# A nanobody at the surface of a Lactococcus methylase

The starting design was a nanobody (VHH) that sat against a Lactococcus methylase, with its CDR2 loop on the target's helices and its CDR3 loop on a neighboring strand and loop. Every structure and binding effect described here was predicted by computation, not measured.

The target, possibly a single domain of the enzyme: MILVNSAMMQKEIIELLEENGFKHTKKQGLKLFFETPTDDATTDAAMAKQLIKGSSFGAAVFFNVSVV

The starting binder: EVQLVESGGGLVQPGRSLTLSCAASGFTGSISVMGWYRQAPGKQRELVALIARLMIIYADSVKGRFTISRDNAKNSIYLQMNSLRPEDTALYYCAKIDWVLVGGRRGRYKYWGQGTQVTVSS

The two are predicted to dock like this:
């Protein structure tokens, strides 16, 4: 499971990650929780970060991704 | 009903190549993550490669030797396996990850094929 913290573009982050095999499970304020597509959550967290950074909205978003 | 049909397995000598195919039918949604897993005797099933809309993931043991690809018109994925080694011997499974509505809620579900045997031996 991974955690994405972001104050902005939460809907867009959820849609992007779900298109790439992540499953949004819950939201707690600025915290978005996702199940990962593989059993290697560290690799999947790095891929989630790259997906968000490379998106059309990624330059406008201050965020972090961690394994939880 | 989602169905996954693998083909292309066989017996080959070390250093040779094989191409696996997986045809998918019975789609329930537009978002598709597909991939290949393998299971050697006495070992757990492990990821080989995944292909999503914007990303491809390979297991470290196959990087540079295996290439996953997709033909959306045929609802199919392929695994090109080059420079095969005895340790690549396994039952190779196609997998599909979908978002499925059950009782009005979206859930992630993983579908499996029956597998195709790849044996790499002298």
């Amino acid at each position: 499971m991974i955690l994405v913290n972001s104050a902005m573009m939460q809907k867009e982050i959820i849609e992007l990650l779900e298109e790439n095999g992540f499953k949004h499970t819950k939201k707690q304020g600025l915290k978005l929780f996702f199940e990962t597509p593989t059993d290697d959550a560290t690799t999947d967290a790095a891929m989630a970060k790259q997906l968000i950074k490379g998106s059309s909205f990624g330059a406008a978003v201050f965020f972090n991704v961690s394994v939880v | 009903e989602v169905q996954l049909v693998e083909s292309g397995g066989g017996l080959v000598q070390p250093g040779r190549s094989l191409t696996l195919s997986c045809a998918a039918s019975g789609f329930t949604g537009s978002i598709s993550v597909m991939g290949w897993y393998r299971q050697a005797p006495g070992k757990q099933r492990e990821l080989v490669a995944l292909i999503a809309r914007l990303m491809i993931i390979y297991a470290d043991s196959v990087k540079g030797r295996f290439t996953i690809s997709r033909d959306n018109a045929k609802n199919s994925i392929y695994l090109q396996m080059n420079s095969l080694r005895p340790e690549d011997t396994a039952l190779y499974y196609c997998a599909k990850i979908d978002w499925v509505l059950v009782g009005g809620r979206r859930g992630r579900y993983k579908y499996w094929g029956q597998g195709t045997q790849v044996t790499v031996s002298s």

Residues are numbered sequentially along each chain, not by an antibody scheme. In the binder's CDR2, Arg53 formed a salt bridge with target Glu19, while Ala52, Arg53 and Leu54 gathered around target Asn20. Binder Leu54, Met55 and Ile57 covered a hydrophobic patch formed by target Met47 and Leu51. In CDR3, Trp99 lay against target Lys23, and Arg108 hydrogen-bonded to the backbone of target Thr36.

## CDR2 on the helices

The first step put valine in place of Met55, which seemed in the prediction to hurt binding. Methionine had rested on target Met47 and Leu51, whereas the variant could not be placed on the target with confidence. A short, branched side chain probably lacked the reach for this patch. The starting design remained the reference, the best design so far and the basis for the next swap.

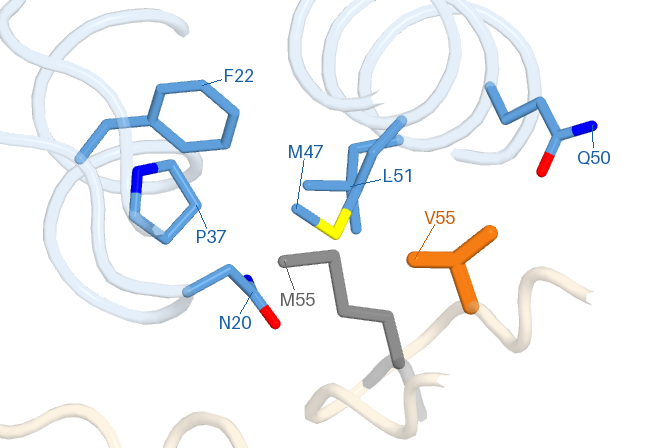
Valine (orange) in place of binder Met55 (gray), with target residues in blue, including Phe22, Met47 and Leu51. Here and below, any dashes link polar atoms that lie close in one sampled model; the discussion ignores those that don't recur across predictions.

Isoleucine in place of Arg53 was predicted to be unfavorable for binding. Arginine had lain along target Glu19, paired with its charge and made a backbone hydrogen bond to target Asn20. No reliable pose emerged for the variant, but a hydrocarbon side chain cannot form a salt bridge, which may account for the loss. Arg53 stayed.

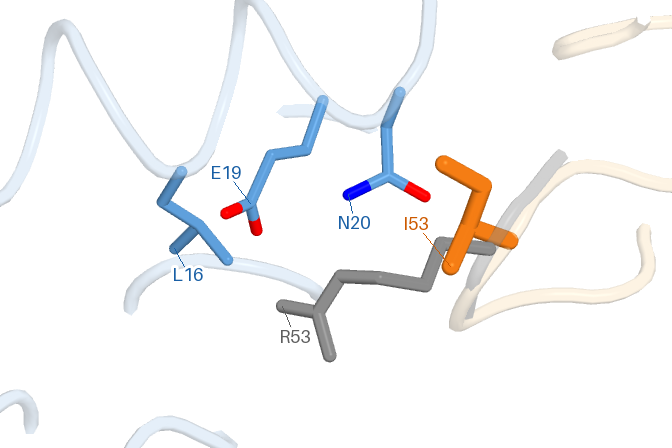
Isoleucine in place of binder Arg53, near target Leu16, Glu19 and Asn20.

## The Lys23 strand, Asn20 and the Thr36 loop

With tryptophan in place of Arg106, predicted affinity for the target improved greatly. The arginine had only grazed target Lys23, but tryptophan settled against both Lys23 and Thr25. Its broad, uncharged ring plausibly suited the carbon-rich parts of those side chains, and it removed a positive charge from beside the lysine. Binder Met55 also gained a backbone hydrogen bond to target Asn20 and contact with target Pro37. This variant became the reference.

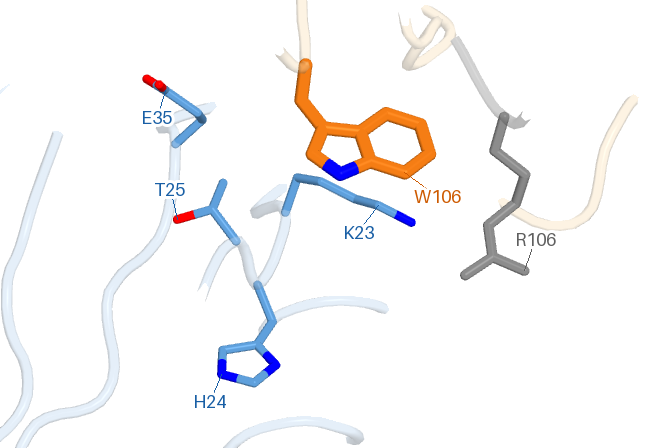
Tryptophan in place of binder Arg106, with the old binder laid onto the new pose, near target Lys23, Thr25 and Glu35.

According to the prediction, asparagine in place of Leu54 made the binder no better or worse at holding the target. The backbone hydrogen bond to target Asn20 survived. The side chain gave up its contact with target Leu51 and instead leaned on Asn20 and hydrogen-bonded to it. A polar gain apparently offset a hydrophobic loss, and the reference kept leucine.

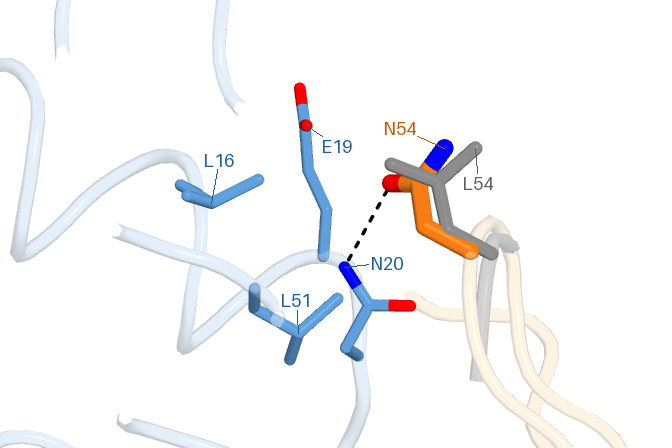
Asparagine in place of binder Leu54, near target Asn20 and Leu51.

Histidine in place of Trp106 appeared to weaken modelled binding and was not kept. The smaller ring still met target Lys23 but no longer covered Thr25. In CDR2, Leu54 lost its contact with target Leu51, and Met55 its contact with target Pro37. Aromatic character alone therefore seemed insufficient without tryptophan's breadth.

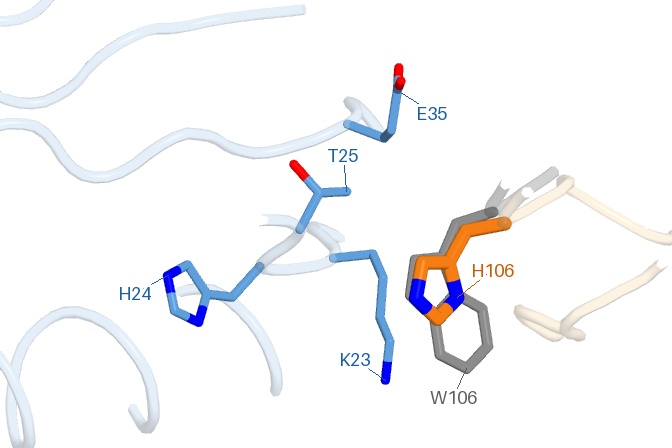
Histidine in place of binder Trp106, near target Lys23, His24 and Thr25.

Tyrosine in place of Arg108 was computed to be strongly unfavorable for binding. In the reference, arginine hydrogen-bonded to the backbone of target Thr36 and Thr38, lay against Pro37 and Thr38, and formed a salt bridge with Asp39. The variant's position on the target was uncertain. Tyrosine has neither the charge nor the spread of hydrogen-bond donors that this loop appeared to need, and arginine was retained.

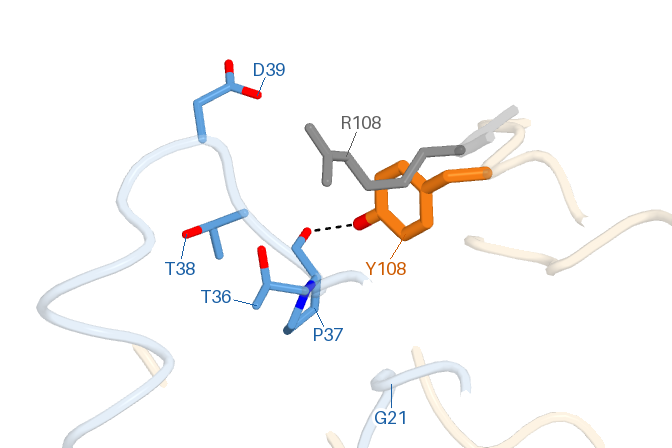
Tyrosine in place of binder Arg108, near target Thr36, Pro37, Thr38 and Asp39.

After valine in place of Ile31 together with leucine in place of Trp106, expected affinity was sharply reduced. Ile31 had made no lasting contact, and valine only brushed target Gly21. Leucine, like histidine, held target Lys23 but lost Thr25. That loss was a plausible cause, although the two swaps could not be separated. Neither was carried forward.

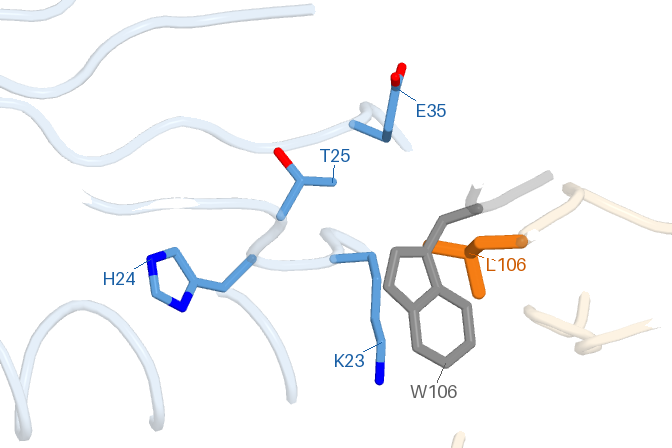
Leucine in place of binder Trp106, near target Lys23, Thr25 and Glu35.

## The rim of the interface and Glu19

Glutamine in place of Leu50 left the binder, by the prediction, about as good at holding the target as before. Both side chains made only glancing contact with target Pro37 and Thr38. Elsewhere, new hydrogen bonds joined the backbones of binder Arg53 and target Glu19, and linked binder Arg108 to the backbone of target Pro37. Binder Met55 and Ile57, however, lost contact with target Pro37 and Met47, respectively. These changes may have cancelled out, and Leu50 stayed.

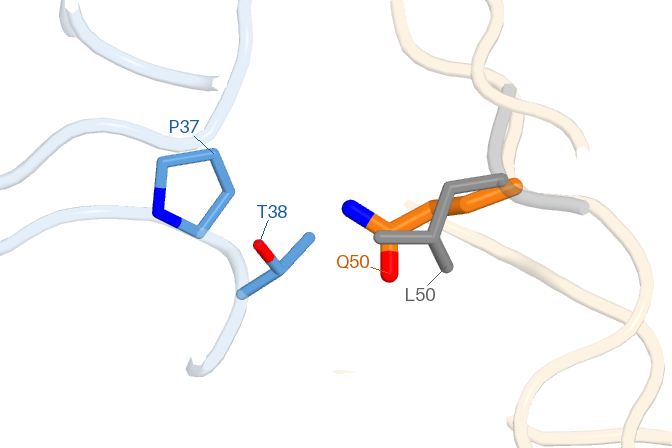
Glutamine in place of binder Leu50, near target Pro37 and Thr38.

Threonine in place of Ile97 seemed not to matter for computed binding. Isoleucine had just reached target Pro37, and the smaller, more polar threonine made no persistent contact. There was evidently little to lose here, and the reference was unchanged.

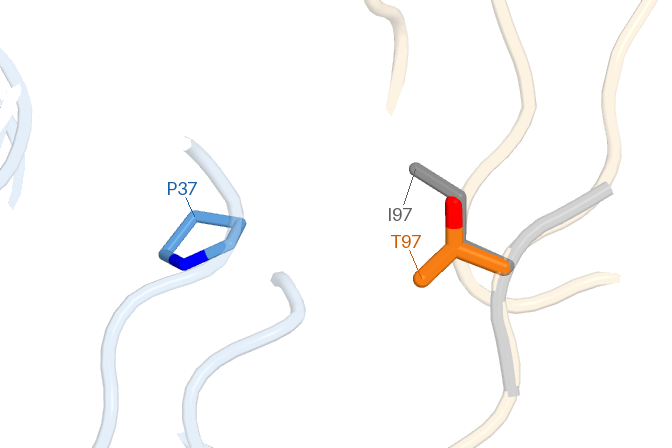
Threonine in place of binder Ile97, near target Pro37.

Serine in place of Ile31, combined with glutamine in place of Trp106, was unfavorable for predicted binding. Serine lightly touched target Glu19 and Gly21, while glutamine lost Thr25 and scarcely met Lys23. Binder Leu54, Met55 and Trp99 also lost contact with target Leu51, Pro37 and Thr36, respectively. The result fitted a need for a large ring at position 106, though serine may have contributed. Both swaps were dropped.

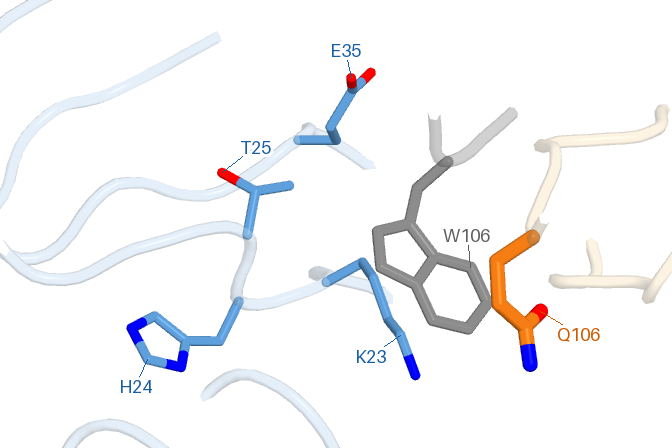
Glutamine in place of binder Trp106, near target Lys23, His24 and Thr25.

Modelled affinity fell steeply with aspartate in place of Arg53, and the swap was discarded. No dependable pose was found to replace the one with the salt bridge to target Glu19. Isoleucine had merely removed the positive charge, whereas aspartate would set one carboxylate near another. That repulsion could explain the larger penalty.

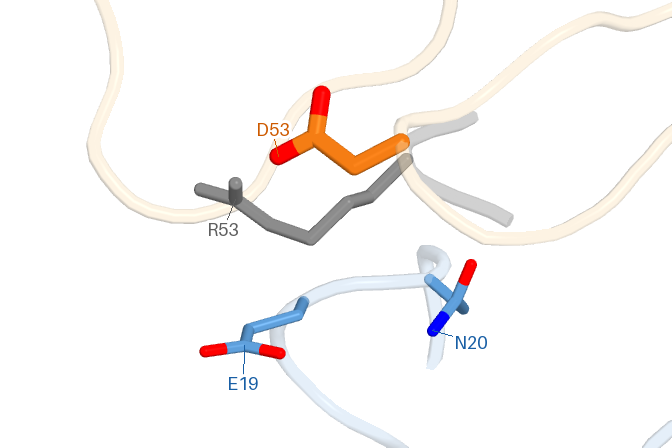
Aspartate in place of binder Arg53, with the variant laid onto the earlier design's pose, near target Glu19 and Asn20.

According to the prediction, lysine in place of Ile31 made the binder better at holding the target. Neither residue kept up any contact with the target from this CDR1 position, so the contacts did not explain the gain. The variant became the reference, now carrying Lys31 and Trp106.

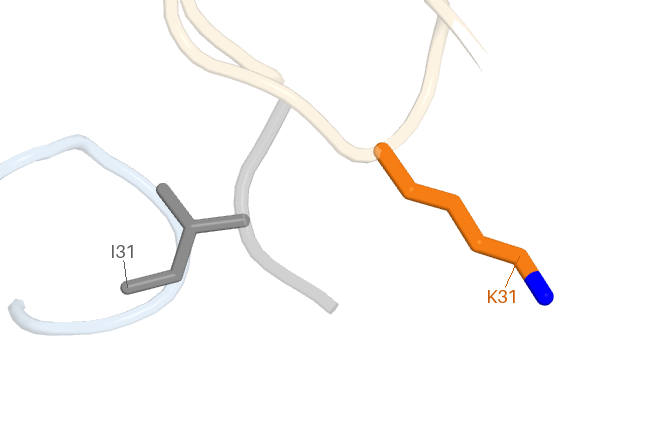
Lysine in place of binder Ile31, with the old binder laid onto the new pose and no target residue close enough to be drawn.

Leucine in place of Met34, along with arginine in place of Gly107, seemed to help predicted binding. Neither position steadily engaged the target before or after, and binder Trp99 lost a contact with target Phe22. The contacts again offered no explanation, and neither swap could be credited alone. Both passed into the new reference.

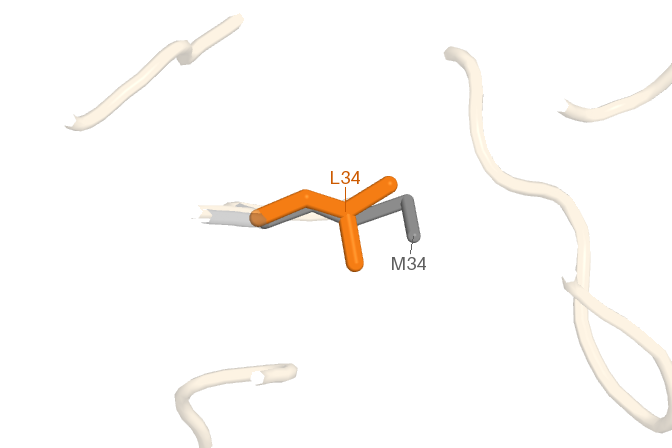
Leucine in place of binder Met34, with no target residue near enough to be shown.

## The Thr36 loop and the surface around Asn20

Alanine in place of Arg108 was unfavorable for binding in the model. Its methyl group made no stable contact with the target. Gone were the hydrogen bonds to target Thr36 and Thr38, the close fit against Pro37 and Thr38, and the salt bridge to Asp39. This simple truncation suggested that arginine's side chain itself contributed, and the reference kept it.

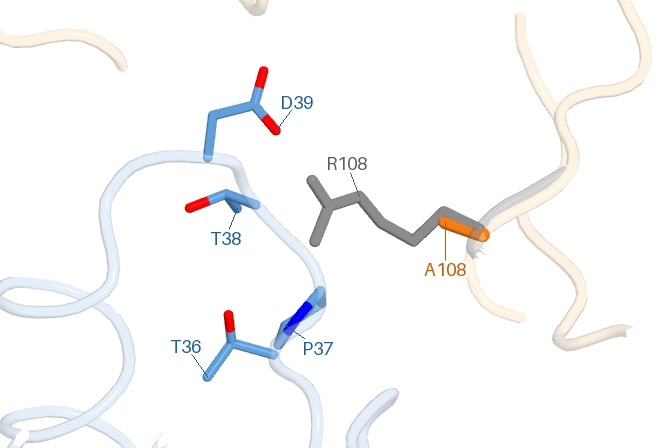
Alanine in place of binder Arg108, near target Thr36, Pro37, Thr38 and Asp39.

When tyrosine in place of Arg108 was tried on this later reference, predicted affinity was again greatly reduced. This time the ring could be seen resting on target Pro37, with none of arginine's polar bonds. Binder Trp99 regained target Phe22, but that did not compensate. Since tyrosine fared worse than alanine, its rigid bulk may have carried an additional cost. The swap was not kept.

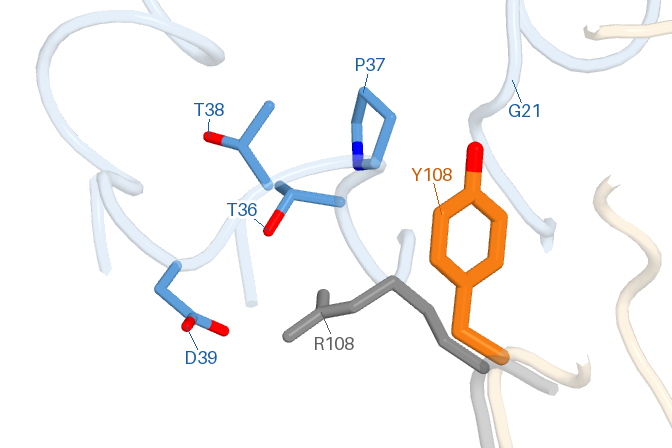
Tyrosine in place of binder Arg108, near target Gly21 and the loop from Thr36 to Asp39.

The next step put alanine in place of Val33 and valine in place of Ala52, which by the prediction made the binder much worse at holding the target. Position 33 lost its faint contacts with target Asn20 and Gly21, while Val52 pressed on both, where alanine had met only Asn20. Binder Leu54 gained contact with target Leu51, but binder Arg53 lost its backbone hydrogen bond to Asn20. The larger valine may have crowded this spot, although neither swap was tested alone. The reference stood.

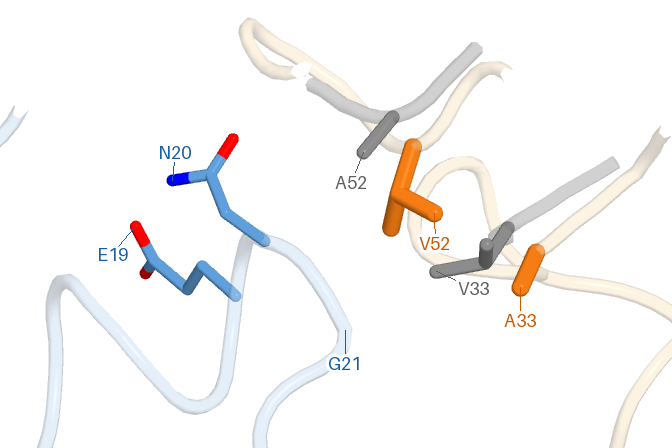
Alanine in place of binder Val33 and valine in place of binder Ala52, near target Glu19, Asn20 and Gly21.

Proline in place of Arg108 appeared to harm computed binding and was set aside. Like alanine, it kept none of arginine's contacts with the target loop from Thr36 to Asp39. Proline also restricts the backbone, but its similar outcome suggested that losing the arginine side chain was explanation enough.

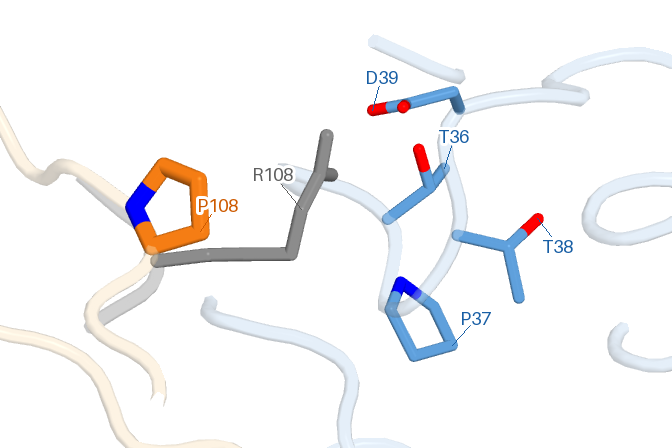
Proline in place of binder Arg108, near target Thr36, Pro37, Thr38 and Asp39.

## The interface as a whole

The best design overall carried lysine in place of Ile31, leucine in place of Met34, tryptophan in place of Arg106 and arginine in place of Gly107. It was predicted to bind far better than the starting design, and its interface was modelled with confidence.

Its sequence: EVQLVESGGGLVQPGRSLTLSCAASGFTGSKSVLGWYRQAPGKQRELVALIARLMIIYADSVKGRFTISRDNAKNSIYLQMNSLRPEDTALYYCAKIDWVLVGGRWRRYKYWGQGTQVTVSS

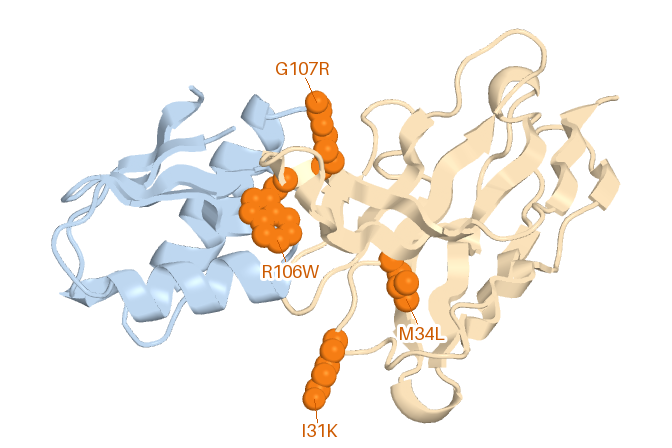
The whole final complex, with the target in pale blue, the binder in pale orange and the side chains that differ from the start as orange spheres.

The predictions favored a binder that met the site's acidic residues Glu19 and Asp39 with arginine. Binder Arg53 paired with the former, and Arg108 paired with the latter while bonding to the backbone of the adjoining loop. They also favored broad aromatic surfaces on the target's strands. Binder Trp106 covered target Lys23 and Thr25, and Trp99, which was never varied, lay against target Lys23, Glu35 and Thr36 and hydrogen-bonded to the backbone of Gly21.

Binder position 55 appeared to need a long, flexible, nonpolar side chain. In the final model its methionine touched target Asn20, Phe22, Pro37, Met47 and Leu51, with binder Ile57, Leu50 and framework Leu47 adding contacts nearby. Positions 50, 54 and 97 each tolerated the polar residue tried there. Lys31 and the pair of Leu34 and Arg107 were favored without any steady contact of their own.

The predictions argued against removing or reversing the charge at position 53, shortening Met55, or putting a smaller residue at 106. They also disfavored every replacement tried for Arg108, especially tyrosine, and the combination of a smaller residue at 33 with a larger one at 52, beside target Asn20.